The target is a NIL domain-containing protein from Planctomycetota, possibly a single domain of it: MKRKVFLTFPQRLIKEPIIYDLGRTFPVVTNIRGASVTDEIALVALLLEGEEAPVEAALRFLGERGVKVENLEDE

The starting binder is a nanobody of 125 residues: QVQLQESGGGLVQAGGSLRLSCAASGGTLSFGMMGWFRQAPGKEREFVAASRWNEDRTYYADSVRGRFTISRDNAKNTVYLEMNSLKPEDTAVYYCAAMELDDDDDWWIMTAVFWGQGTQVTVSS

Predicted structure:
């Protein structure tokens, strides 16, 4: 499955390699479709590809780390 | 060059309402999404609300859901944030953001993000 998400990284998380960690932790493909990084906030358009359960687990991981996740489309 | 101009901020009592506007100018624009972020003193900038441009999809932070309503006027390249039941913790500078999303069936991309200069909202007790 493919999931289009919009990620908001608060300032403290900008320096963290969260998308790298995501790809290493879950059997999902992370495809960055755009990013805007400032000193206050980062916005990332991300395409996640994988089986439904791993993709859902990856999205929970992001939320638990403090990344705001908005799903841009229905499944 | 795209410019975003926020308006409608100000001082309001707790329980009150304000309506923010954000108008985009500077050429022919095709946004995928426009929205609002806020930053309170000493806090991190956070997402508030966003609207897809070409469909009826809206997104809200949990802290504002049910109190804030985002809407748009595509003919004016303008997005609105209607804020009701305001609380002192809603005090912040509110920033408009416009995200150019090129979305087709197999390929989508965020090509640019534009920010406004911010408008102050102060909610007194």
């Amino acid at each position: 499955m493919k999931r289009k998400v919009f990620l908001t990284f608060p300032q403290r998380l900008i320096k963290e390699p969260i998308i790298y960690d995501l790809g290493r932790t879950f059997p999902v493909v992370t495809n960055i479709r755009g990013a805007s990084v400032t000193d206050e906030i980062a916005l990332v358009a991300l395409l996640l590809e994988g089986e439904e359960a791993p993709v859902e687990a990856a999205l929970r991981f992001l939320g638990e780390r403090g990344v705001k996740v908005e799903n841009l489309e229905d499944e | 060059q795209v410019q975003l101009q926020e308006s409608g901020g100000g001082l309001v009592q707790a329980g009150g309402s304000l309506r923010l506007s954000c108008a985009a100018s500077g050429g022919t624009l095709s946004f995928g999404m426009m929205g609002w972020f806020r930053q309170a003193p000493g806090k991190e900038r956070e997402f508030v609300a966003a609207s897809r441009w070409n469909e009826d999809r809206t997104y809200y932070a949990d802290s504002v859901r049910g109190r804030f309503t985002i809407s748009r006027d595509n003919a004016k390249n303008t997005v609105y944030l209607e804020m009701n039941s305001l609380k002192p913790e809603d005090t912040a500078v509110y920033y408009c953001a416009a995200m150019e999303l090129d979305d087709d069936d197999d390929w989508w991309i965020m090509t640019a993000v534009f920010w406004g200069q911010g408008t102050q909202v102060t909610v007194s007790s």

The site lies mainly on the target's strands, where Phe6, Leu43 and Ala45 offer a nonpolar surface, joined by Ile41 and Leu72 from loops and by the charged Lys4 and Arg33. The binder meets it with its framework and its three variable loops, CDR1, CDR2 and CDR3. Residues are numbered sequentially along each chain, not by an antibody scheme. Every structure and outcome here is a computed prediction, untested by experiment. Each mutant is built on and compared with the best design so far, called the current lead.

Q: Is predicted binding worse or better with Tyr59→Ala and Val113→Ala in the binder?

A: Neither; it is about the same, and the starting design remains the lead. In CDR2, Ala59 still meets target Glu70 and Leu72, as the tyrosine does. In CDR3, Val113 rests against target Ser36 and Leu43, whereas alanine only grazes Ser36. New contacts, from binder Arg52 to target Leu72 and binder Trp108 to target Phe6, may compensate.

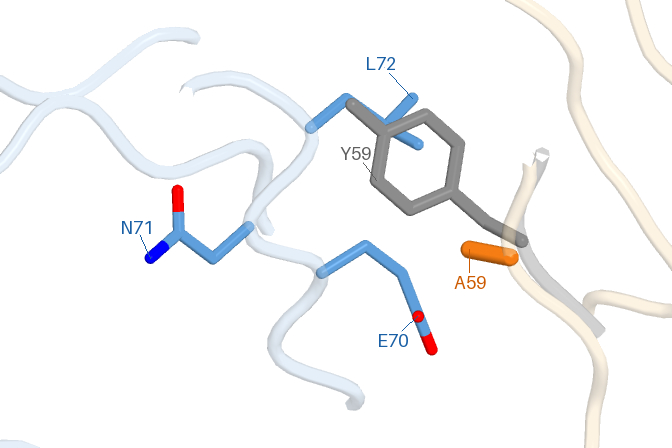
Tyr59→Ala is shown with the old side chain gray, the new one orange, and target Glu70, Asn71 and Leu72 blue. Only one of the repeated predictions is pictured each time, with dashes for its possible hydrogen bonds; the discussion ignores those that don't recur across predictions.

Q: If you try Arg52→Lys and Ile109→Gly, what outcome would you anticipate?

A: A predicted improvement, and this mutant becomes the current lead. In CDR2, Arg52 hardly reaches target Leu72, while lysine lies against it and hydrogen-bonds to its backbone. In CDR3, Gly109 gives up most of isoleucine's contact with target Arg33. Either the new bond or glycine's backbone freedom could be responsible.

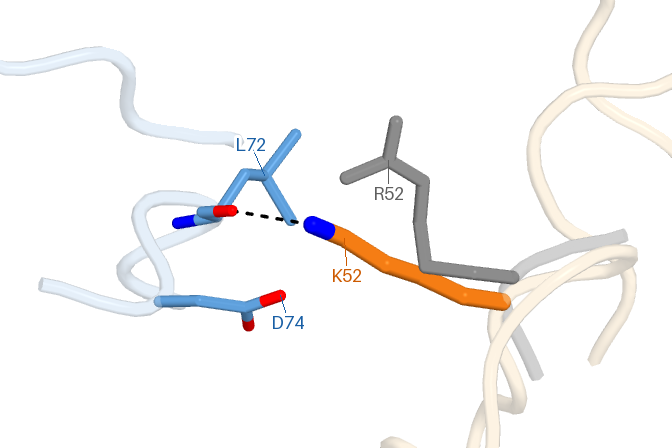
Arg52→Lys is shown beside target Leu72 and Asp74.

Q: How would you characterise the effect of Arg57→Lys, Trp108→Phe and Met110→Leu?

A: Favourable: predicted binding improves, and all three are carried forward. In CDR3, Phe108 keeps tryptophan's contacts with target Lys4, Arg33, Ala45, Leu46 and Leu72, losing only Leu47. Nearby, Leu110 trades target Leu43 for Phe6 while staying on Gly34 and Ala35. Both positions retain their backbone hydrogen bonds to target Arg33, though Lys57 in CDR2 loses arginine's bond to the target Glu73 backbone. A better nonpolar fit is plausible, but no single mutation can be credited.

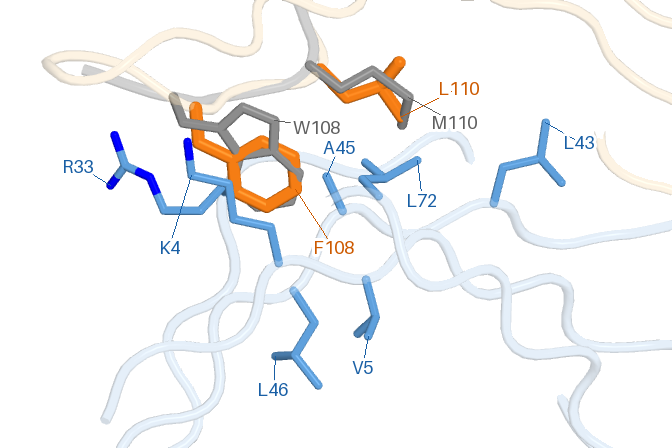
Trp108→Phe and Met110→Leu appear among target Lys4, Arg33, Leu43, Ala45 and Leu72.

Q: Is binding expected to be worse or better with Lys52→Arg and Phe108→Leu?

A: Worse, so the current lead stays. Arg52 keeps the hydrogen bond to target Leu72 but no longer nestles against it. Leu108 loses target Arg33, backbone bond included, and Leu46, suggesting that it cannot span the patch the ring covers. A new salt bridge from binder Asp106 to target Lys2 does not make up the difference.

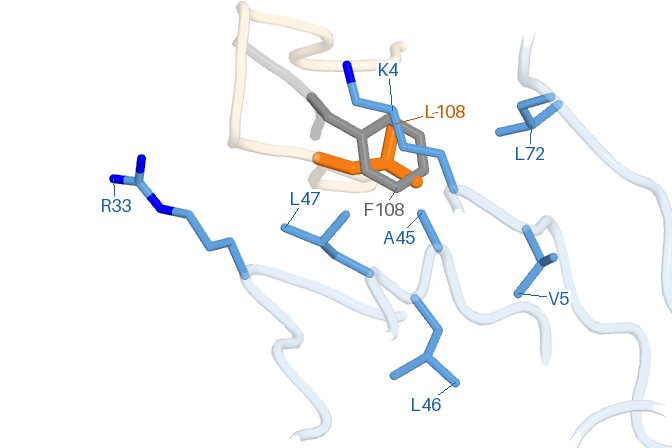
Phe108→Leu is shown with target Lys4, Arg33, Ala45, Leu46 and Leu72.

Q: What would you anticipate from Met99→Leu together with Phe108→Leu?

A: A large predicted decline, and neither is kept. In CDR3, Leu99 touches target Phe6 as methionine does, but Leu108 again lets go of target Arg33 and Leu46. Binder Met33 also leaves target Phe6, and binder Lys52 stops resting on target Leu72, so the disturbance appears to spread.

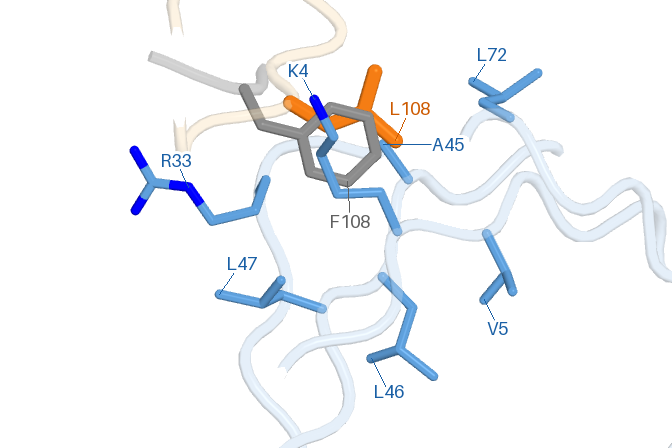
Phe108→Leu appears beside target Lys4, Arg33, Ala45 and Leu72.

Q: What is the effect of Tyr59→Leu, Phe108→Tyr and Leu110→Val?

A: Very unfavourable in the prediction, and the lead is unchanged. In the lead, these positions cover target Glu70, Leu72, Arg33 and Phe6, among others; the mutant cannot be placed reliably, so its contacts are unknown. An added hydroxyl at 108 or a shorter side chain at 110 might suit the nonpolar surface poorly.

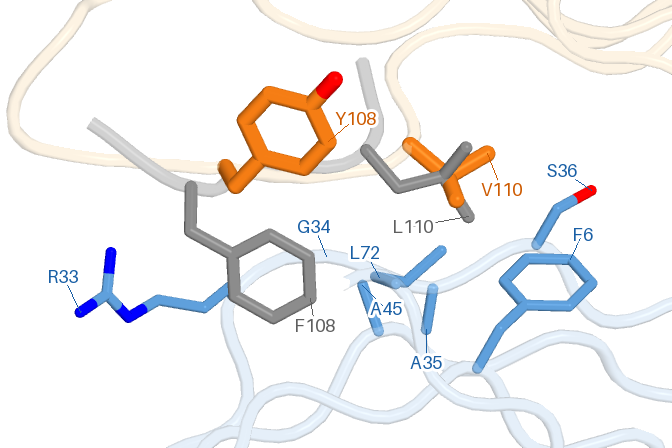
Phe108→Tyr and Leu110→Val are drawn with target Phe6, Arg33, Gly34, Ala45 and Leu72.

Q: Is predicted binding worse or better with Lys57→Tyr and Leu110→Gly?

A: Much worse, and both are dropped. No dependable binding geometry emerges. Lys57 only skims the target in the lead, whereas Leu110 covers target Phe6, Gly34 and Ala35, so removing the leucine side chain is the likelier cause.

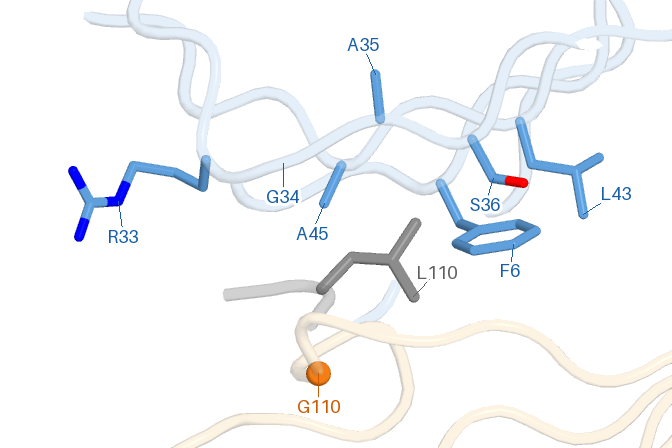
Leu110→Gly is overlaid on the lead's pose near target Phe6, Gly34 and Ala35.

Q: If you try Met33→Tyr and Phe108→Trp, what would you expect?

A: A steep decline in predicted binding; the current lead stands. In CDR1, Tyr33 contacts target Leu72 in place of methionine's partner, Phe6. Trp108 holds target Arg33 and gains Leu47 but loses Leu72. Binder Lys52 also loses target Leu72, and binder Tyr59 loses target Glu70. The two bulkier residues may be crowding their neighbours away.

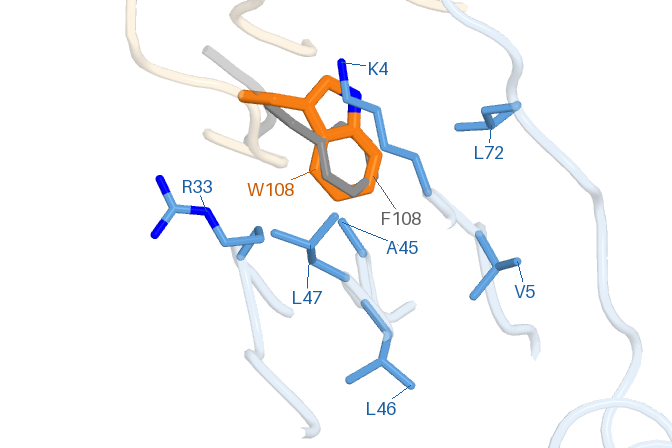
Phe108→Trp is shown among target Lys4, Arg33, Leu47 and Leu72.

Q: How would you characterise the effect of Trp53→Arg and Tyr59→Phe?

A: Favourable: modelled binding improves, and this CDR2 pair joins the current lead. Without the hydroxyl, Phe59 keeps target Glu70 and Leu72 and adds Asn71, although binder Lys52 eases off Leu72. Position 53 makes no lasting target contact with either side chain. The ring may sit better, but an indirect contribution from Arg53 cannot be excluded.

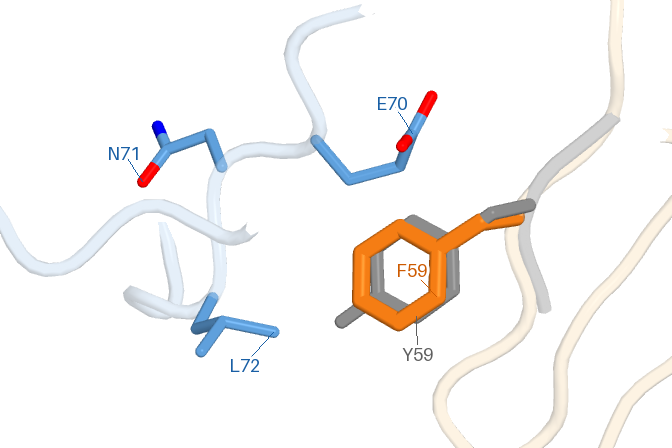
Tyr59→Phe appears against target Glu70, Asn71 and Leu72.

Q: Is modelled binding worse or better with Asp104→Leu, Phe108→Met and Leu110→Phe?

A: Far worse, so none is kept. In CDR3, Leu104 loses aspartate's backbone hydrogen bond to target Lys4. Met108 gives up the ring's whole patch, merely brushing target Leu72. Phe110 adds target Leu43 and Ala45, but that wider reach apparently cannot offset the losses.

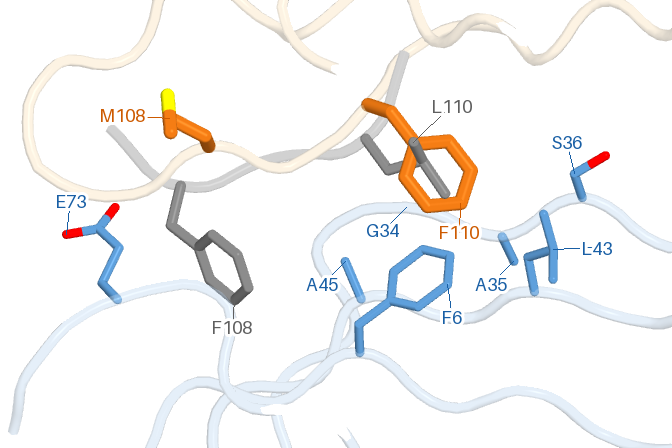
Leu110→Phe and Phe108→Met are shown with target Phe6, Gly34, Leu43 and Ala45.

Q: What outcome would you anticipate from Gly109→Tyr and Leu110→Asn?

A: A large predicted decline, leaving the lead in place. The mutant has no trustworthy placement, so contacts cannot explain it. Asparagine would put a polar amide where leucine meets target Phe6, and tyrosine would add bulk where glycine just grazes target Arg33.

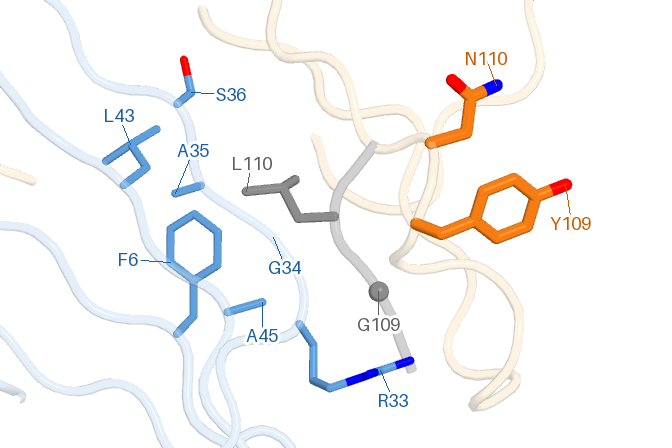
Leu110→Asn and Gly109→Tyr are overlaid on the lead's pose beside target Phe6, Arg33 and Gly34.

Q: What is the effect of Asp103→Tyr, Leu110→Asn and Val113→Ala?

A: Unfavourable: predicted binding suffers greatly, and the mutant is set aside. How it would sit is uncertain. These CDR3 mutations remove the charge that pairs with target Lys4 and reduce the nonpolar surface facing target Phe6 and Leu43, any of which could matter.

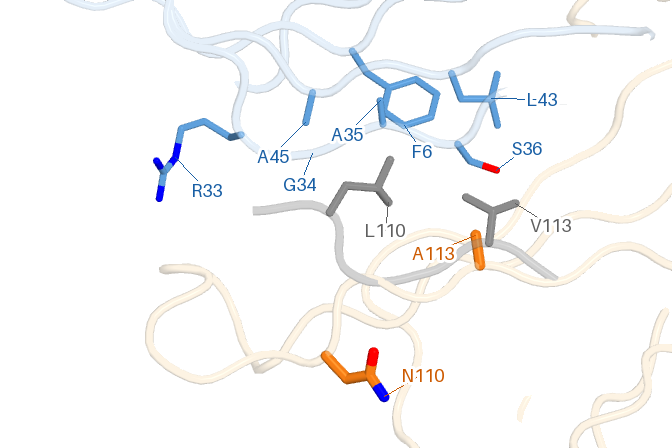
Leu110→Asn and Val113→Ala are laid onto the lead's pose near target Phe6, Ser36 and Leu43.

Q: Is predicted binding worse or better with Phe59→Ala and Leu110→Phe?

A: Worse, and the current lead holds. Ala59 keeps target Leu72 but loses Glu70 and Asn71. Phe110 spreads onto target Ser36, Leu43, Val44 and Ala45, yet both it and binder Met99 leave target Phe6. Touching more residues need not mean a better fit, though the lost ring at 59 may share the blame.

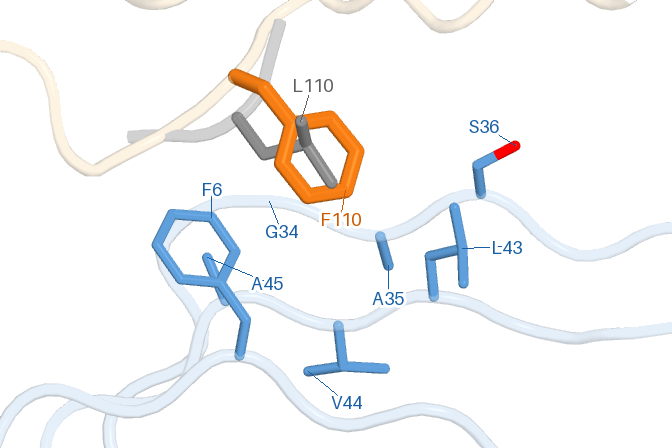
Leu110→Phe is drawn with target Phe6, Ser36, Leu43, Val44 and Ala45.

Q: If you try Leu101→Ile and Phe108→Gly, what would you anticipate?

A: A sharp predicted decline, so neither carries forward. In CDR3, Ile101 loses leucine's contact with target Leu72. Gly108, lacking a side chain, only skims target Lys4 and Ala45 and loses the bond to Arg33. The salt bridge from binder Asp103 to target Lys4 also goes, perhaps because the ring helps position the loop.

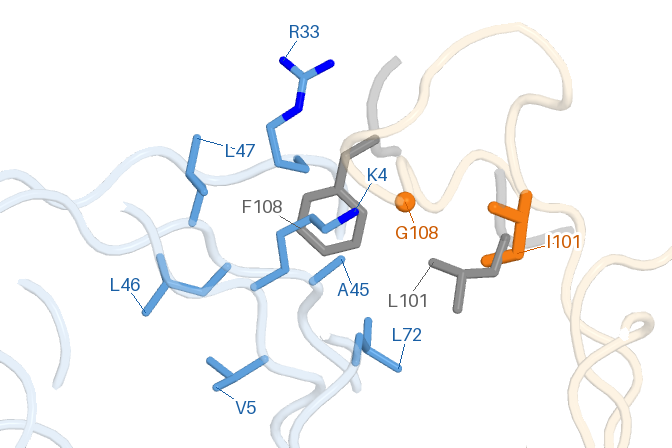
Phe108→Gly and Leu101→Ile appear with target Lys4, Arg33, Ala45 and Leu72.

Q: How would you characterise Lys52→Glu, Phe108→Trp and Leu110→Asn together?

A: Strongly unfavourable for predicted binding; the lead is retained. No reliable complex is available to interpret. Position 52, which lightly touches target Leu72 in the lead, turns negative near an acidic stretch of the target. That, a bulkier ring at 108 and a polar group facing target Phe6 are all possible causes.

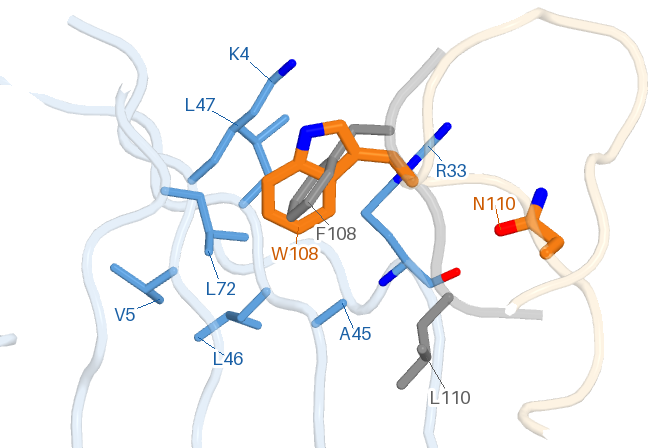
Phe108→Trp and Leu110→Asn are shown with target Lys4, Arg33, Ala45 and Leu72.

Q: Is binding expected to be worse or better with Asp104→Asn and Leu110→Pro?

A: Much worse, and both are discarded. Pro110 still covers target Phe6, Gly34 and Ala35, but the backbone hydrogen bond with target Arg33 disappears, consistent with proline having no amide hydrogen to donate. Asn104 loses the bond to target Lys4, and binder Gln39 loses its bond to target Glu40, so proline may not act alone.

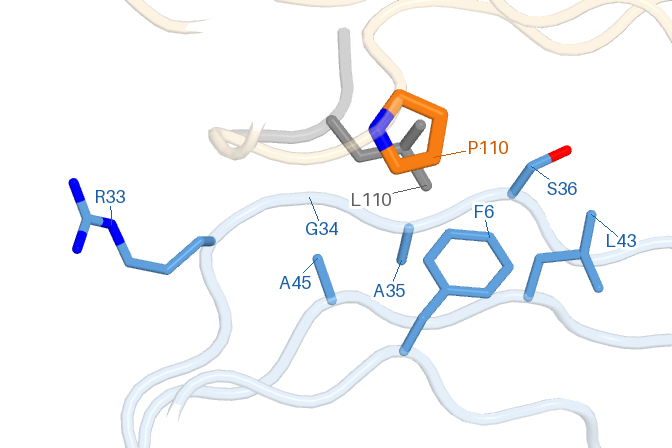
Leu110→Pro appears beside target Phe6, Arg33, Gly34 and Ala35.

Q: What would you expect from Lys57→Phe and Phe108→Trp?

A: A large decline in modelled binding, so the lead stays. In the current lead, Lys57 hydrogen-bonds to the target Glu73 backbone; phenylalanine's side chain cannot, and just brushes target Asp74. Trp108 keeps the smaller ring's contacts and adds target Leu46, so its own contacts do not explain the drop, although binder Leu101 comes off target Leu72.

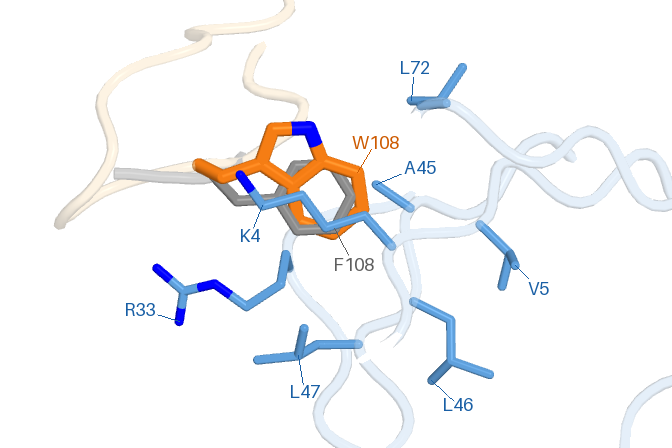
Phe108→Trp is drawn among target Lys4, Arg33, Leu46, Leu47 and Leu72.

Q: What is the effect of Phe59→Leu and Leu110→Ile?

A: Unfavourable: predicted binding falls sharply, and neither is adopted. Leu59 scarcely reaches target Glu70, Asn71 and Leu72, where the ring rests. Ile110 keeps its backbone bond but trades target Ala35 for Leu43, Val44 and Ala45. Binder Asp105 and Asp106 gain salt bridges, while binder Phe47 and Lys57 lose target Lys68 and Glu73, respectively, suggesting a shifted fit.

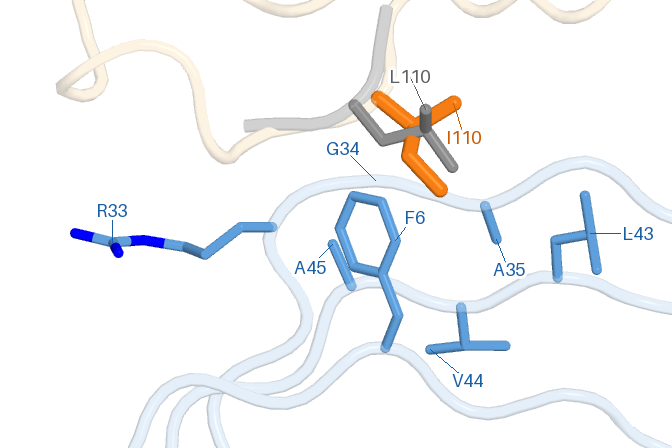
Leu110→Ile is shown with target Phe6, Ala35, Leu43, Val44 and Ala45.

The best design carries Arg52→Lys, Trp53→Arg, Arg57→Lys, Tyr59→Phe, Trp108→Phe, Ile109→Gly and Met110→Leu. It is predicted to bind far better than the start, with a confidently modelled interface.

Its sequence is: QVQLQESGGGLVQAGGSLRLSCAASGGTLSFGMMGWFRQAPGKEREFVAASKRNEDKTFYADSVRGRFTISRDNAKNTVYLEMNSLKPEDTAVYYCAAMELDDDDDWFGLTAVFWGQGTQVTVSS

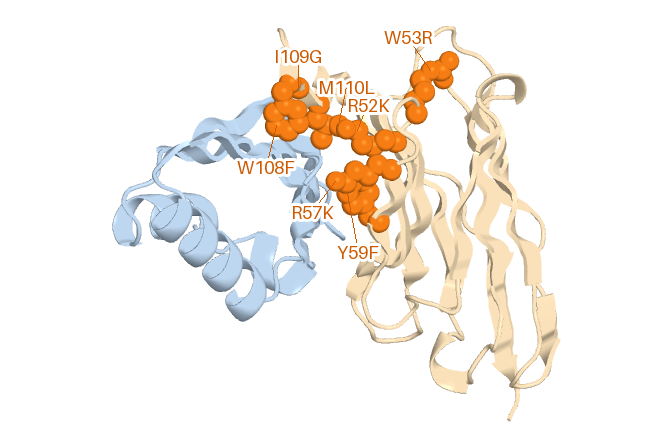
The whole final complex shows the target in pale blue, the binder in pale orange and the side chains that differ from the start as orange spheres.

Against this target, the predictions favour a CDR3 that bonds through its backbone to target Arg33 and presents nonpolar side chains of the appropriate size: Phe108 across target Lys4, Ala45 and Leu72, and Leu110 over target Phe6, Gly34 and Ala35, with glycine between them. In CDR2, they favour Phe59 along target Glu70 to Leu72, and lysines at 52 and 57. Binder Phe37, Glu44, Phe47 and Trp115 supply framework contacts, though no mutant tests them, while binder Asp103 and Asp104 hold target Lys4.

The predictions disfavour mutants that remove or enlarge the ring at 108, or place a polar, smaller, aromatic, beta-branched or proline residue at 110. Because every mutant combines mutations, these preferences are inferred from recurring patterns, not from isolated effects.